The target was an SMI1/KNR4 family protein from Actinomycetes, possibly a single domain of it: MPVSFSSTGPALDAARLDELAGPGLPAEYWNFMLANNGGALRESAHLPDDSSGTSVRAFLTVDDPQGPAGYDLAHYLKSYAGRYPQGFLPIGVDGSGNLILLDTGYEQPGSVWFWDHEAEADEDEPPRTDNITKIAESFAQFIATLTTELTDAQEEYIRQAAAEATFTPGTYKQDEPFTFD

The starting binder was a nanobody: QVQLVESGGGLVQPGGSLRLSCAASGFKSRTYILGWFRQDPGKEREFVAALQTPVDPTAYADSVKGRFTISRDNAKNTLYLQMNNPKPEDTAVYYCARIRDFFAARNVENADYWGQGTQVTVSS

Predicted structure:
């Protein structure tokens, strides 16, 4: 299924976006923000052939800290400062603590990357580069490739993990329907 | 290893207030989601509130919204539940829990570590 938004951010002032994110944003993302101002997806989405396990639940909003998405860009810029390498802008979240990053000058401006929070460097260390993975060549490609449909292999993996987890409380699961004992 | 220890339960009068604490330790990541659930005997645990670090979005069950406030202390890794204007139906064992996905915090199956619980009794 193509992705759909359950909510979007309020009307966005282009000058405010430039103030927060800096000049030279990739045009595809800039236009998305002016048209949509981030927003929450109706359900978690993923990339069909992504070995990193990337998912996204919401795109960060500008000037909507109390909105339905609850994920404000200015707050993320402050709270995550120095936690990921220079040359990235946080643009999305999966609900577990991972970030979707937009490359603004790291390696290939316009590309989209996954940031794994569980492999993050310690607070006193510089950000790691082995916990990020390029997952799309452009923002438009990223959005166009996102899906809520699972492959048969992904469905089987989730079913297997859920069955094994019924012995052990606290097994992590996405917000997807599946059955426990 | 994640450990969660609740405290602050006890007897409270309707319309009063009580603050629960949950000391949390053993997280591998600086980003995690903590919440409060509660349980009456013979019933399933039900969601009360959740908070995700470090940006601190919050979620509340409709039955407590406006009366209870979830918060935390960064320096002490302590989660709080401020219970204002409690009602007899708020009587339960309250559990602190680690939740895997903030957008599914209402689903008890997304909680993977639990504290021992602390009893709250609101006199009738």
């Amino acid at each position: 299924m193509p992705v759909s938004f359950s909510s979007t951010g309020p009307a966005l002032d282009a000058a405010r976006l430039d103030e927060l994110a800096g000049p030279g944003l990739p045009a595809e993302y800039w236009n998305f923000m002016l048209a949509n101002n981030g927003g929450a997806l109706r359900e978690s989405a993923h990339l069909p052939d992504d070995s990193s396990g990337t998912s996204v639940r919401a795109f960060l909003t500008v000037d909507d800290p109390q909105g339905p998405a609850g994920y404000d860009l200015a707050h993320y810029l402050k709270s995550y400062a120095g936690r990921y390498p220079q040359g990235f802008l946080p643009i999305g979240v999966d609900g577990s603590g991972n970030l979707i990053l937009l490359d603004t000058g790291y390696e290939q401006p316009g590309s989209v990357w996954f940031w794994d929070h569980e492999a993050e460097a310690d607070e006193d260390e510089p950000p790691r580069t082995d916990n990020i993975t390029k997952i799309a060549e452009s923002f438009a490609q990223f959005i166009a490739t996102l899906t809520t449909e699972l492959t048969d292999a992904q469905e089987e993996y989730i079913r297997q993990a859920a069955a094994e987890a019924t012995f052990t409380p606290g097994t992590y699961k996405q917000d997807e329907p599946f059955t426990f004992d | 290893q994640v450990q969660l220890v609740e405290s602050g339960g006890g007897l409270v009068q309707p319309g009063g207030s009580l603050r629960l604490s949950c000391a949390a330790s053993g997280f591998k990541s600086r980003t995690y989601i903590l919440g409060w659930f509660r349980q009456d005997p013979g019933k399933e645990r039900e969601f009360v509130a959740a908070l995700q670090t470090p940006v601190d979005p919050t979620a509340y069950a409709d039955s407590v919204k406006g009366r209870f406030t979830i918060s935390r202390d960064n320096a002490k890794n302590t989660l709080y539940l401020q219970m204002n204007n409690p009602k007899p139906e708020d009587t339960a064992v309250y559990y602190c829990a680690r939740i895997r996905d903030f957008f599914a915090a209402r689903n008890v199956e997304n909680a993977d570590y639990w504290g021992q619980g602390t009893q709250v009794t609101v006199s009738s």

Residues are numbered sequentially along each chain, not by an antibody scheme. All structures and effects on binding described here were computed, and none has been tested experimentally.

The site combined a helical surface bearing Tyr71, His75, Tyr76 and Tyr80, a loop running from Asp94 to Gly97, and a polar patch around Arg83, His117 and Glu120. The nanobody's first binding loop, CDR1, met the polar patch through Ser29, Arg30 and Thr31. CDR2 lay against the helical surface, while CDR3 reached the target's Gly95 and Ser96. Each trial edited the binder and was compared with the incumbent, the best design up to that point.

In trial 1, the predicted effect of Arg30→Lys + Asp101→Ile + Phe103→Met was much weaker binding. Arg30 had formed a salt bridge with the target's Glu120, and Phe103 had packed against its Arg57, Tyr71, Val93 and Gly95. Asp101 had only grazed the target. Lysine keeps the charge but lacks arginine's flat guanidinium group, and methionine has no ring. Either loss could have mattered, but the variant could not be placed reliably on the target, and the cause stayed open.

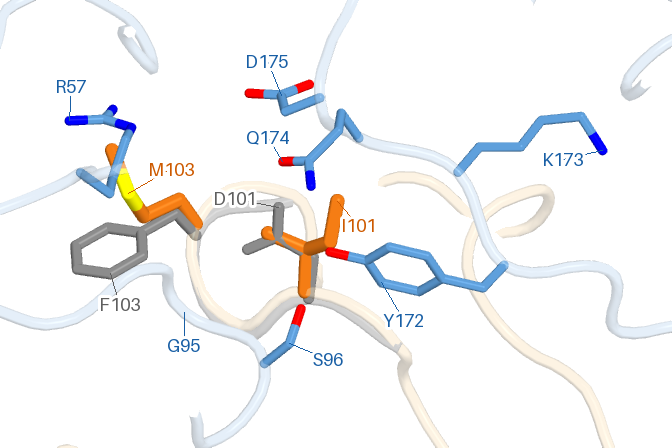
Phe103→Met and Asp101→Ile laid onto the incumbent's pose near the target's Arg57, Gly95 and Ser96, with old side chains gray, new ones orange and target residues blue. Throughout, dashed lines are the polar contacts of just the one model drawn; the text follows the consensus of the predictions, so the two can differ.

Trial 2 introduced Pro54→Met + Arg100→Gln, and predicted affinity fell. Pro54 in CDR2 had rested on the target's Tyr80, whereas methionine merely brushed His75 and Ser79. Gln100 kept the backbone hydrogen bond to the target's Ser96. The binder shifted, and its Thr31 stopped packing against Gly97 and His117, so looser packing was a plausible explanation.

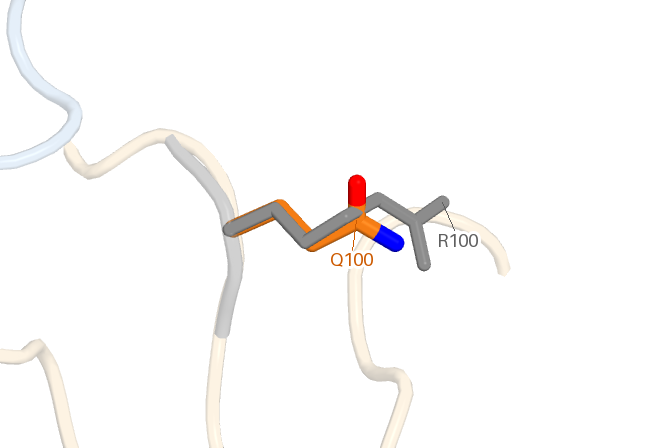
Arg100→Gln, with the incumbent laid onto the new pose and no target residue close enough to draw.

Applied to the incumbent in trial 3, Ser29→Ile + Thr31→Ile + Ile33→Leu was predicted to disfavor binding strongly. In CDR1, Ser29 had hydrogen-bonded to the target's His117, Thr31 had bonded to Tyr80 and Arg83, and Ile33 had packed on Ser96. No dependable pose emerged. Isoleucine has no hydroxyl, so the edits probably put nonpolar groups where the target offered hydrogen bonds.

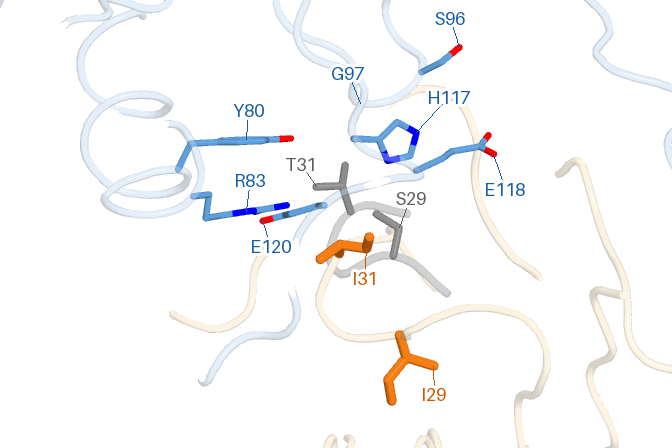
Thr31→Ile and Ser29→Ile beside the target's Tyr80, Arg83 and His117.

The expected effect of Pro54→Ser + Ala104→Lys + Arg106→Gln, in trial 4, was stronger binding. Ser54 still packed on the target's Tyr80, but it also hydrogen-bonded to Arg83 and, through its backbone, to Ser79. Serine supplies both a hydroxyl and a backbone NH, which proline lacks. As the binder shifted, its Arg30 gained packing against Glu120 and its Ser29 left His117. Positions 104 and 106 had no steady contact before or after, making Ser54 the likeliest contributor, though it was not tested alone. All three edits were carried forward.

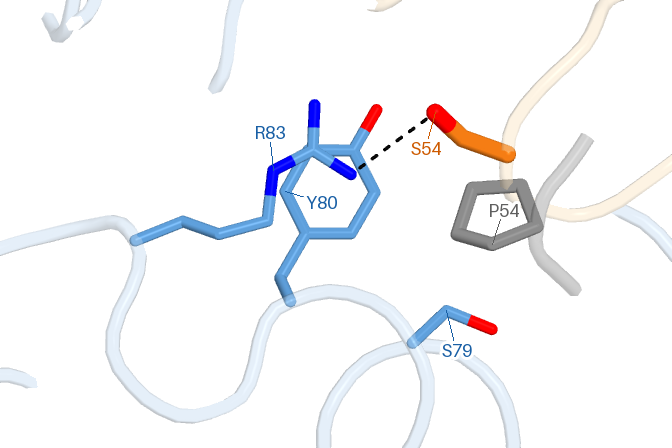
Pro54→Ser with the target's Ser79, Tyr80 and Arg83.

With Thr58→Gly + Arg100→His in trial 5, modelled affinity dropped sharply. Position 58 made no lasting contact in either form, and His100 retained the backbone bond to the target's Ser96. The damage appeared elsewhere: the pose moved, and although Ser29 regained a bond to the target's His117, Ser54 lost Ser79, Tyr80 and Arg83. A flexible glycine may have loosened CDR2.

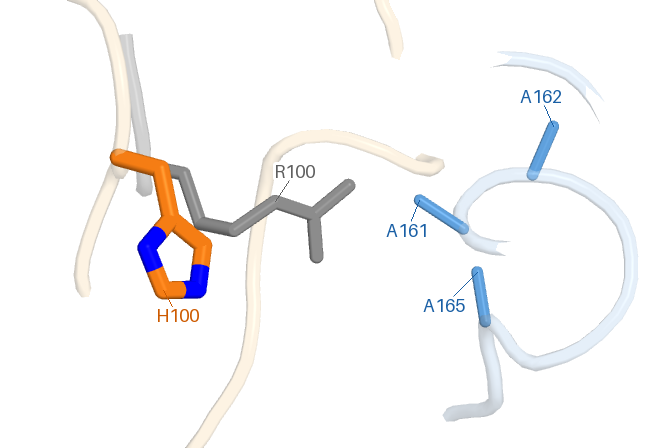
Arg100→His near the target's Ala161, Ala162 and Ala165.

In trial 6, Gln52→Tyr + Thr58→Val + Phe102→Tyr weighed heavily against predicted binding. Gln52 had by then been only skimming the target's Tyr76, Tyr80 and Gly97, and Thr58 had no steady partner. Phe102 had packed on the target's Gly95 and shared a backbone hydrogen bond with it. The added bulk may not have fitted, but without a credible pose this could not be checked.

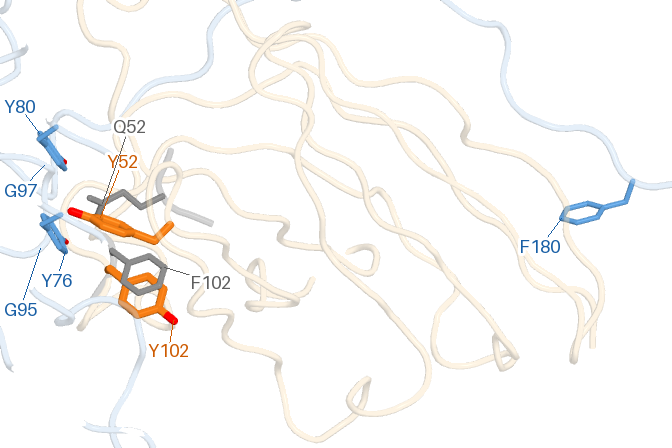
Gln52→Tyr and Phe102→Tyr among the target's Tyr76, Tyr80, Gly95 and Gly97.

The computed result of Val55→Leu + Glu109→Asp, in trial 7, was far weaker binding. Val55 had nestled against the target's His75, Tyr76 and Tyr80. The longer leucine kept the first two but exchanged Tyr80 for Ser79, while shortening residue 109 in CDR3 removed its contact with the target's Tyr172. In the shifted pose, Thr31 bonded to the target's Tyr80, but Arg30 lost its packing on Glu120. Both conservative swaps had thus cost contact with a tyrosine, and either might have been responsible.

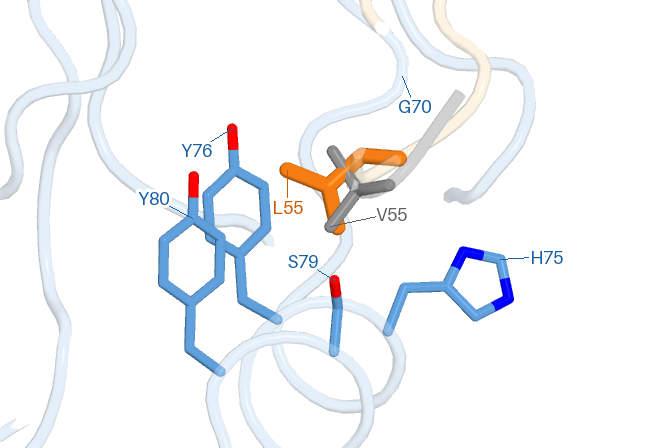
Val55→Leu against the target's His75, Tyr76, Ser79 and Tyr80.

Trial 8 made Pro57→Ile + Arg100→Asp, and computed affinity rose. Ile57 in CDR2 packed on the target's Gly70, as proline had in the incumbent. Asp100 preserved the backbone bond to Ser96 despite the reversed charge, which is possible because such a bond does not use the side chain. The binder resettled, and its Thr31 gained a hydrogen bond to the target's Tyr80. That adjustment may have helped, since the edited residues' own contacts did not explain the gain. Both edits entered the incumbent.

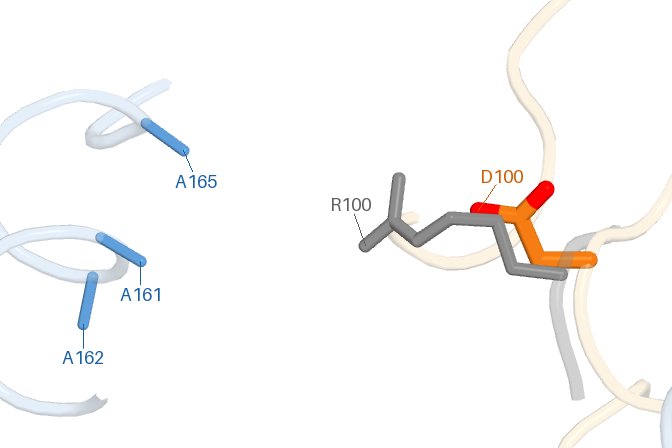
Arg100→Asp near the target's Ala161, Ala162 and Ala165.

Applied in trial 9, Ser29→His + Val55→Asn was expected to disfavor binding. His29 packed on the target's Glu118, which serine had hardly reached, and the binder's Lys65 gained a salt bridge to Asp181. Asn55 kept valine's packing and backbone bond with the target's His75 but lost Tyr76 and Tyr80. Thr31 and Ser54 also let go of Tyr80, and Ser54 lost its bond to Ser79. A polar amide probably suited this aromatic surface less well than valine did.

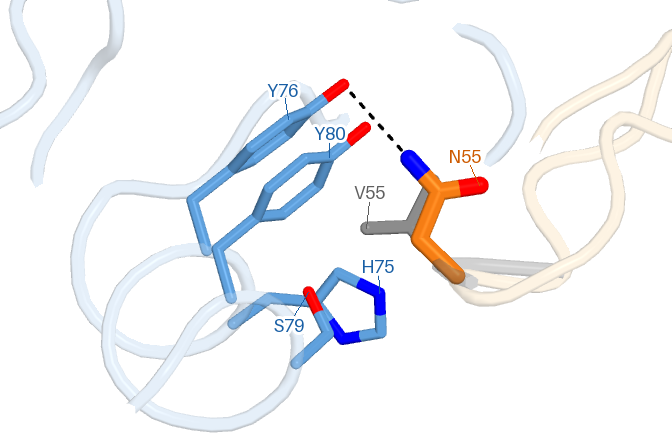
Val55→Asn with the target's His75, Tyr76, Ser79 and Tyr80.

In trial 10, the modelled effect of Arg30→Glu + Asp101→Tyr was much weaker binding. Arg30 had lain against the target's Arg83, Glu120 and Glu123, forming a salt bridge to Glu120 despite the nearby positive charge of Arg83. Asp101 had packed on Gly95. The variant had no trustworthy pose. Glutamate would be expected to repel the acidic pair, although tyrosine might also have crowded the target's loop.

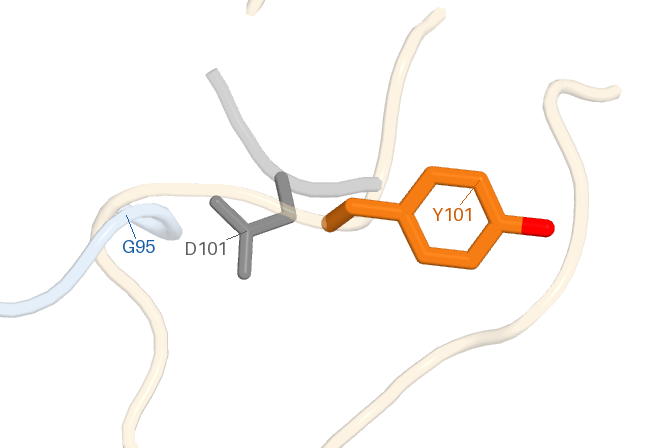
Asp101→Tyr laid onto the incumbent's pose beside the target's Gly95.

Trial 11 combined Asp100→Arg + Gln106→Asp, and predicted affinity increased. The restored Arg100 only grazed the target's Gly95 and Ser96, without the earlier backbone bond, and residue 106 still had no steady contact. The pose shifted, letting Ile57 pack on the target's Ala69. This extra nonpolar contact may have contributed, but the edits' own contacts offered no explanation. Both edits were kept.

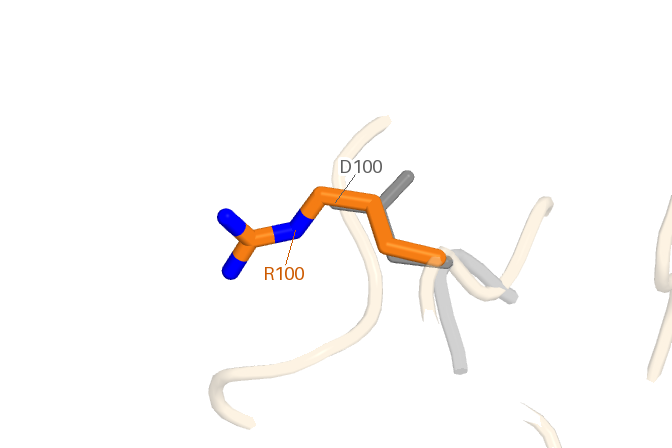
Asp100→Arg, with no target residue near enough to be drawn.

In trial 12, Phe103→Leu + Glu109→Leu strongly disfavored modelled binding. Phe103 had packed on the target's Arg57, Tyr71, Asp94 and Gly95, while Glu109 had just brushed Ala165. Neither leucine held a steady contact. The displaced binder made hydrogen bonds from Ser29 to the target's Glu118 and from Arg100 to Tyr157, evidently too little to compensate. Hydrophobicity alone seemed unable to replace the broad ring at 103.

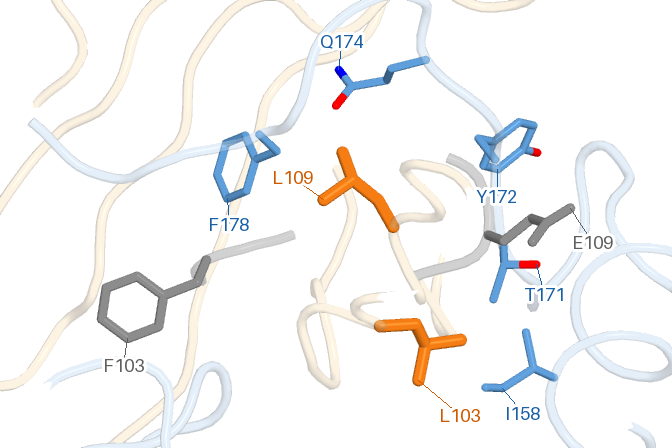
Phe103→Leu and Glu109→Leu, with the incumbent laid onto the new pose near the target's Ile158, Tyr172 and Phe178.

The expected consequence of Ser54→Lys + Phe103→Asn, in trial 13, was far weaker binding, and no convincing pose was found. Ser54 had packed on the target's Tyr80 and bonded to Arg83, a neighbor that a positive lysine could repel. Asparagine meanwhile removed the ring that had lain against the target's Arg57 and Tyr71. Either edit might have sufficed.

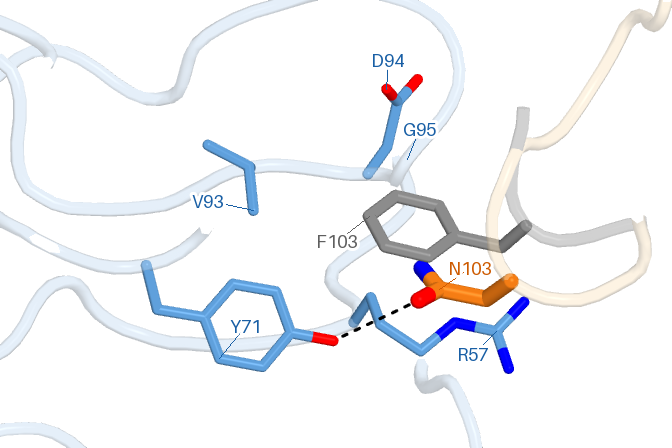
Phe103→Asn with the target's Arg57, Tyr71, Asp94 and Gly95.

With Ile33→Val + Ser54→Arg in trial 14, computed affinity fell steeply. The shorter Val33 lost its packing on the target's Ser96 and scarcely reached Gly95. Arg54 kept Tyr80, bonded to the backbone of Ser79 and formed a salt bridge with Glu120, but it put a positive charge beside Arg83. CDR1 rearranged its contacts: Ser29 bonded to the target's His117 and Arg30 gained a salt bridge to Glu123, while Arg30 stopped packing on Arg83 and Thr31 lost its bonds to Tyr80 and Arg83. The new salt bridges apparently did not repay these losses.

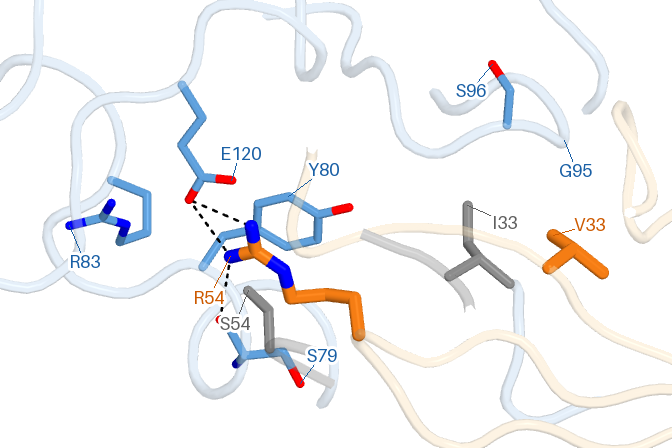
Ser54→Arg and Ile33→Val among the target's Tyr80, Arg83, Ser96 and Glu120.

Applied in trial 15, Arg30→Trp + Phe103→Lys was predicted to disfavor binding greatly, and the variant could not be positioned with confidence. Tryptophan could not reproduce Arg30's salt bridge to the target's Glu120, and lysine replaced the ring of Phe103 with a positive charge where the target presented Arg57. Their separate costs were unknown.

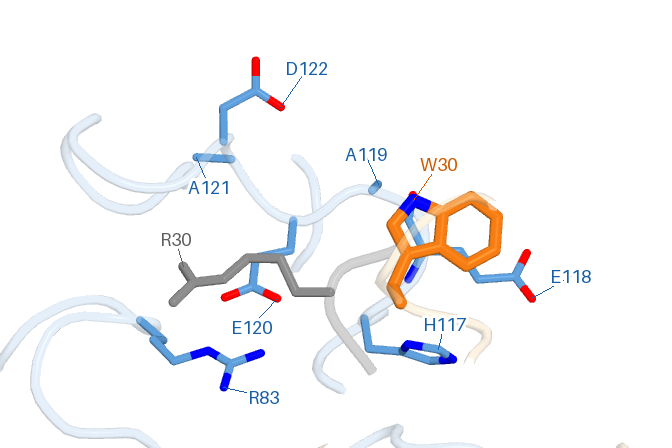
Arg30→Trp laid onto the incumbent's pose near the target's Arg83, His117 and Glu120.

The best design overall was the one from trial 11: QVQLVESGGGLVQPGGSLRLSCAASGFKSRTYILGWFRQDPGKEREFVAALQTSVDITAYADSVKGRFTISRDNAKNTLYLQMNNPKPEDTAVYYCARIRDFFKADNVENADYWGQGTQVTVSS

It differed from the start by Pro54→Ser + Pro57→Ile + Ala104→Lys + Arg106→Asp. Its predicted binding was far better, and its interface was modelled with confidence.

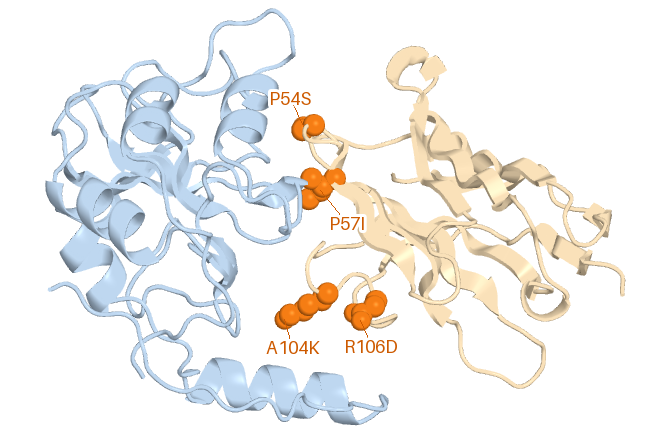
The final complex, with the target pale blue, the binder pale orange and side chains that differ from the start shown as orange spheres.

Because edits always came in groups, the preferences at single positions remain inferences. In CDR1, the predictions favored Arg30 beside the target's Glu120 and Glu123, the hydroxyl of Thr31 for Tyr80 and Arg83, and Ile33 against Ser96. In CDR2, they favored a small polar serine at 54, a compact valine at 55 against the target's aromatic surface, and a nonpolar isoleucine at 57 over Ala69 and Gly70. In CDR3, they favored Asp101 and Phe102 against the target's Gly95, and an aromatic ring at 103 against Arg57 and Tyr71. Positions 104 and 106 made no steady contact, and 100 showed no simple charge preference.

The predictions argued against replacing Arg30 or Phe103, even conservatively, against long or positive side chains at 54, and against longer or polar ones at 55. New contacts elsewhere did not rescue variants that loosened the hold of Thr31 or Ser54 on the target's Tyr80 and Arg83.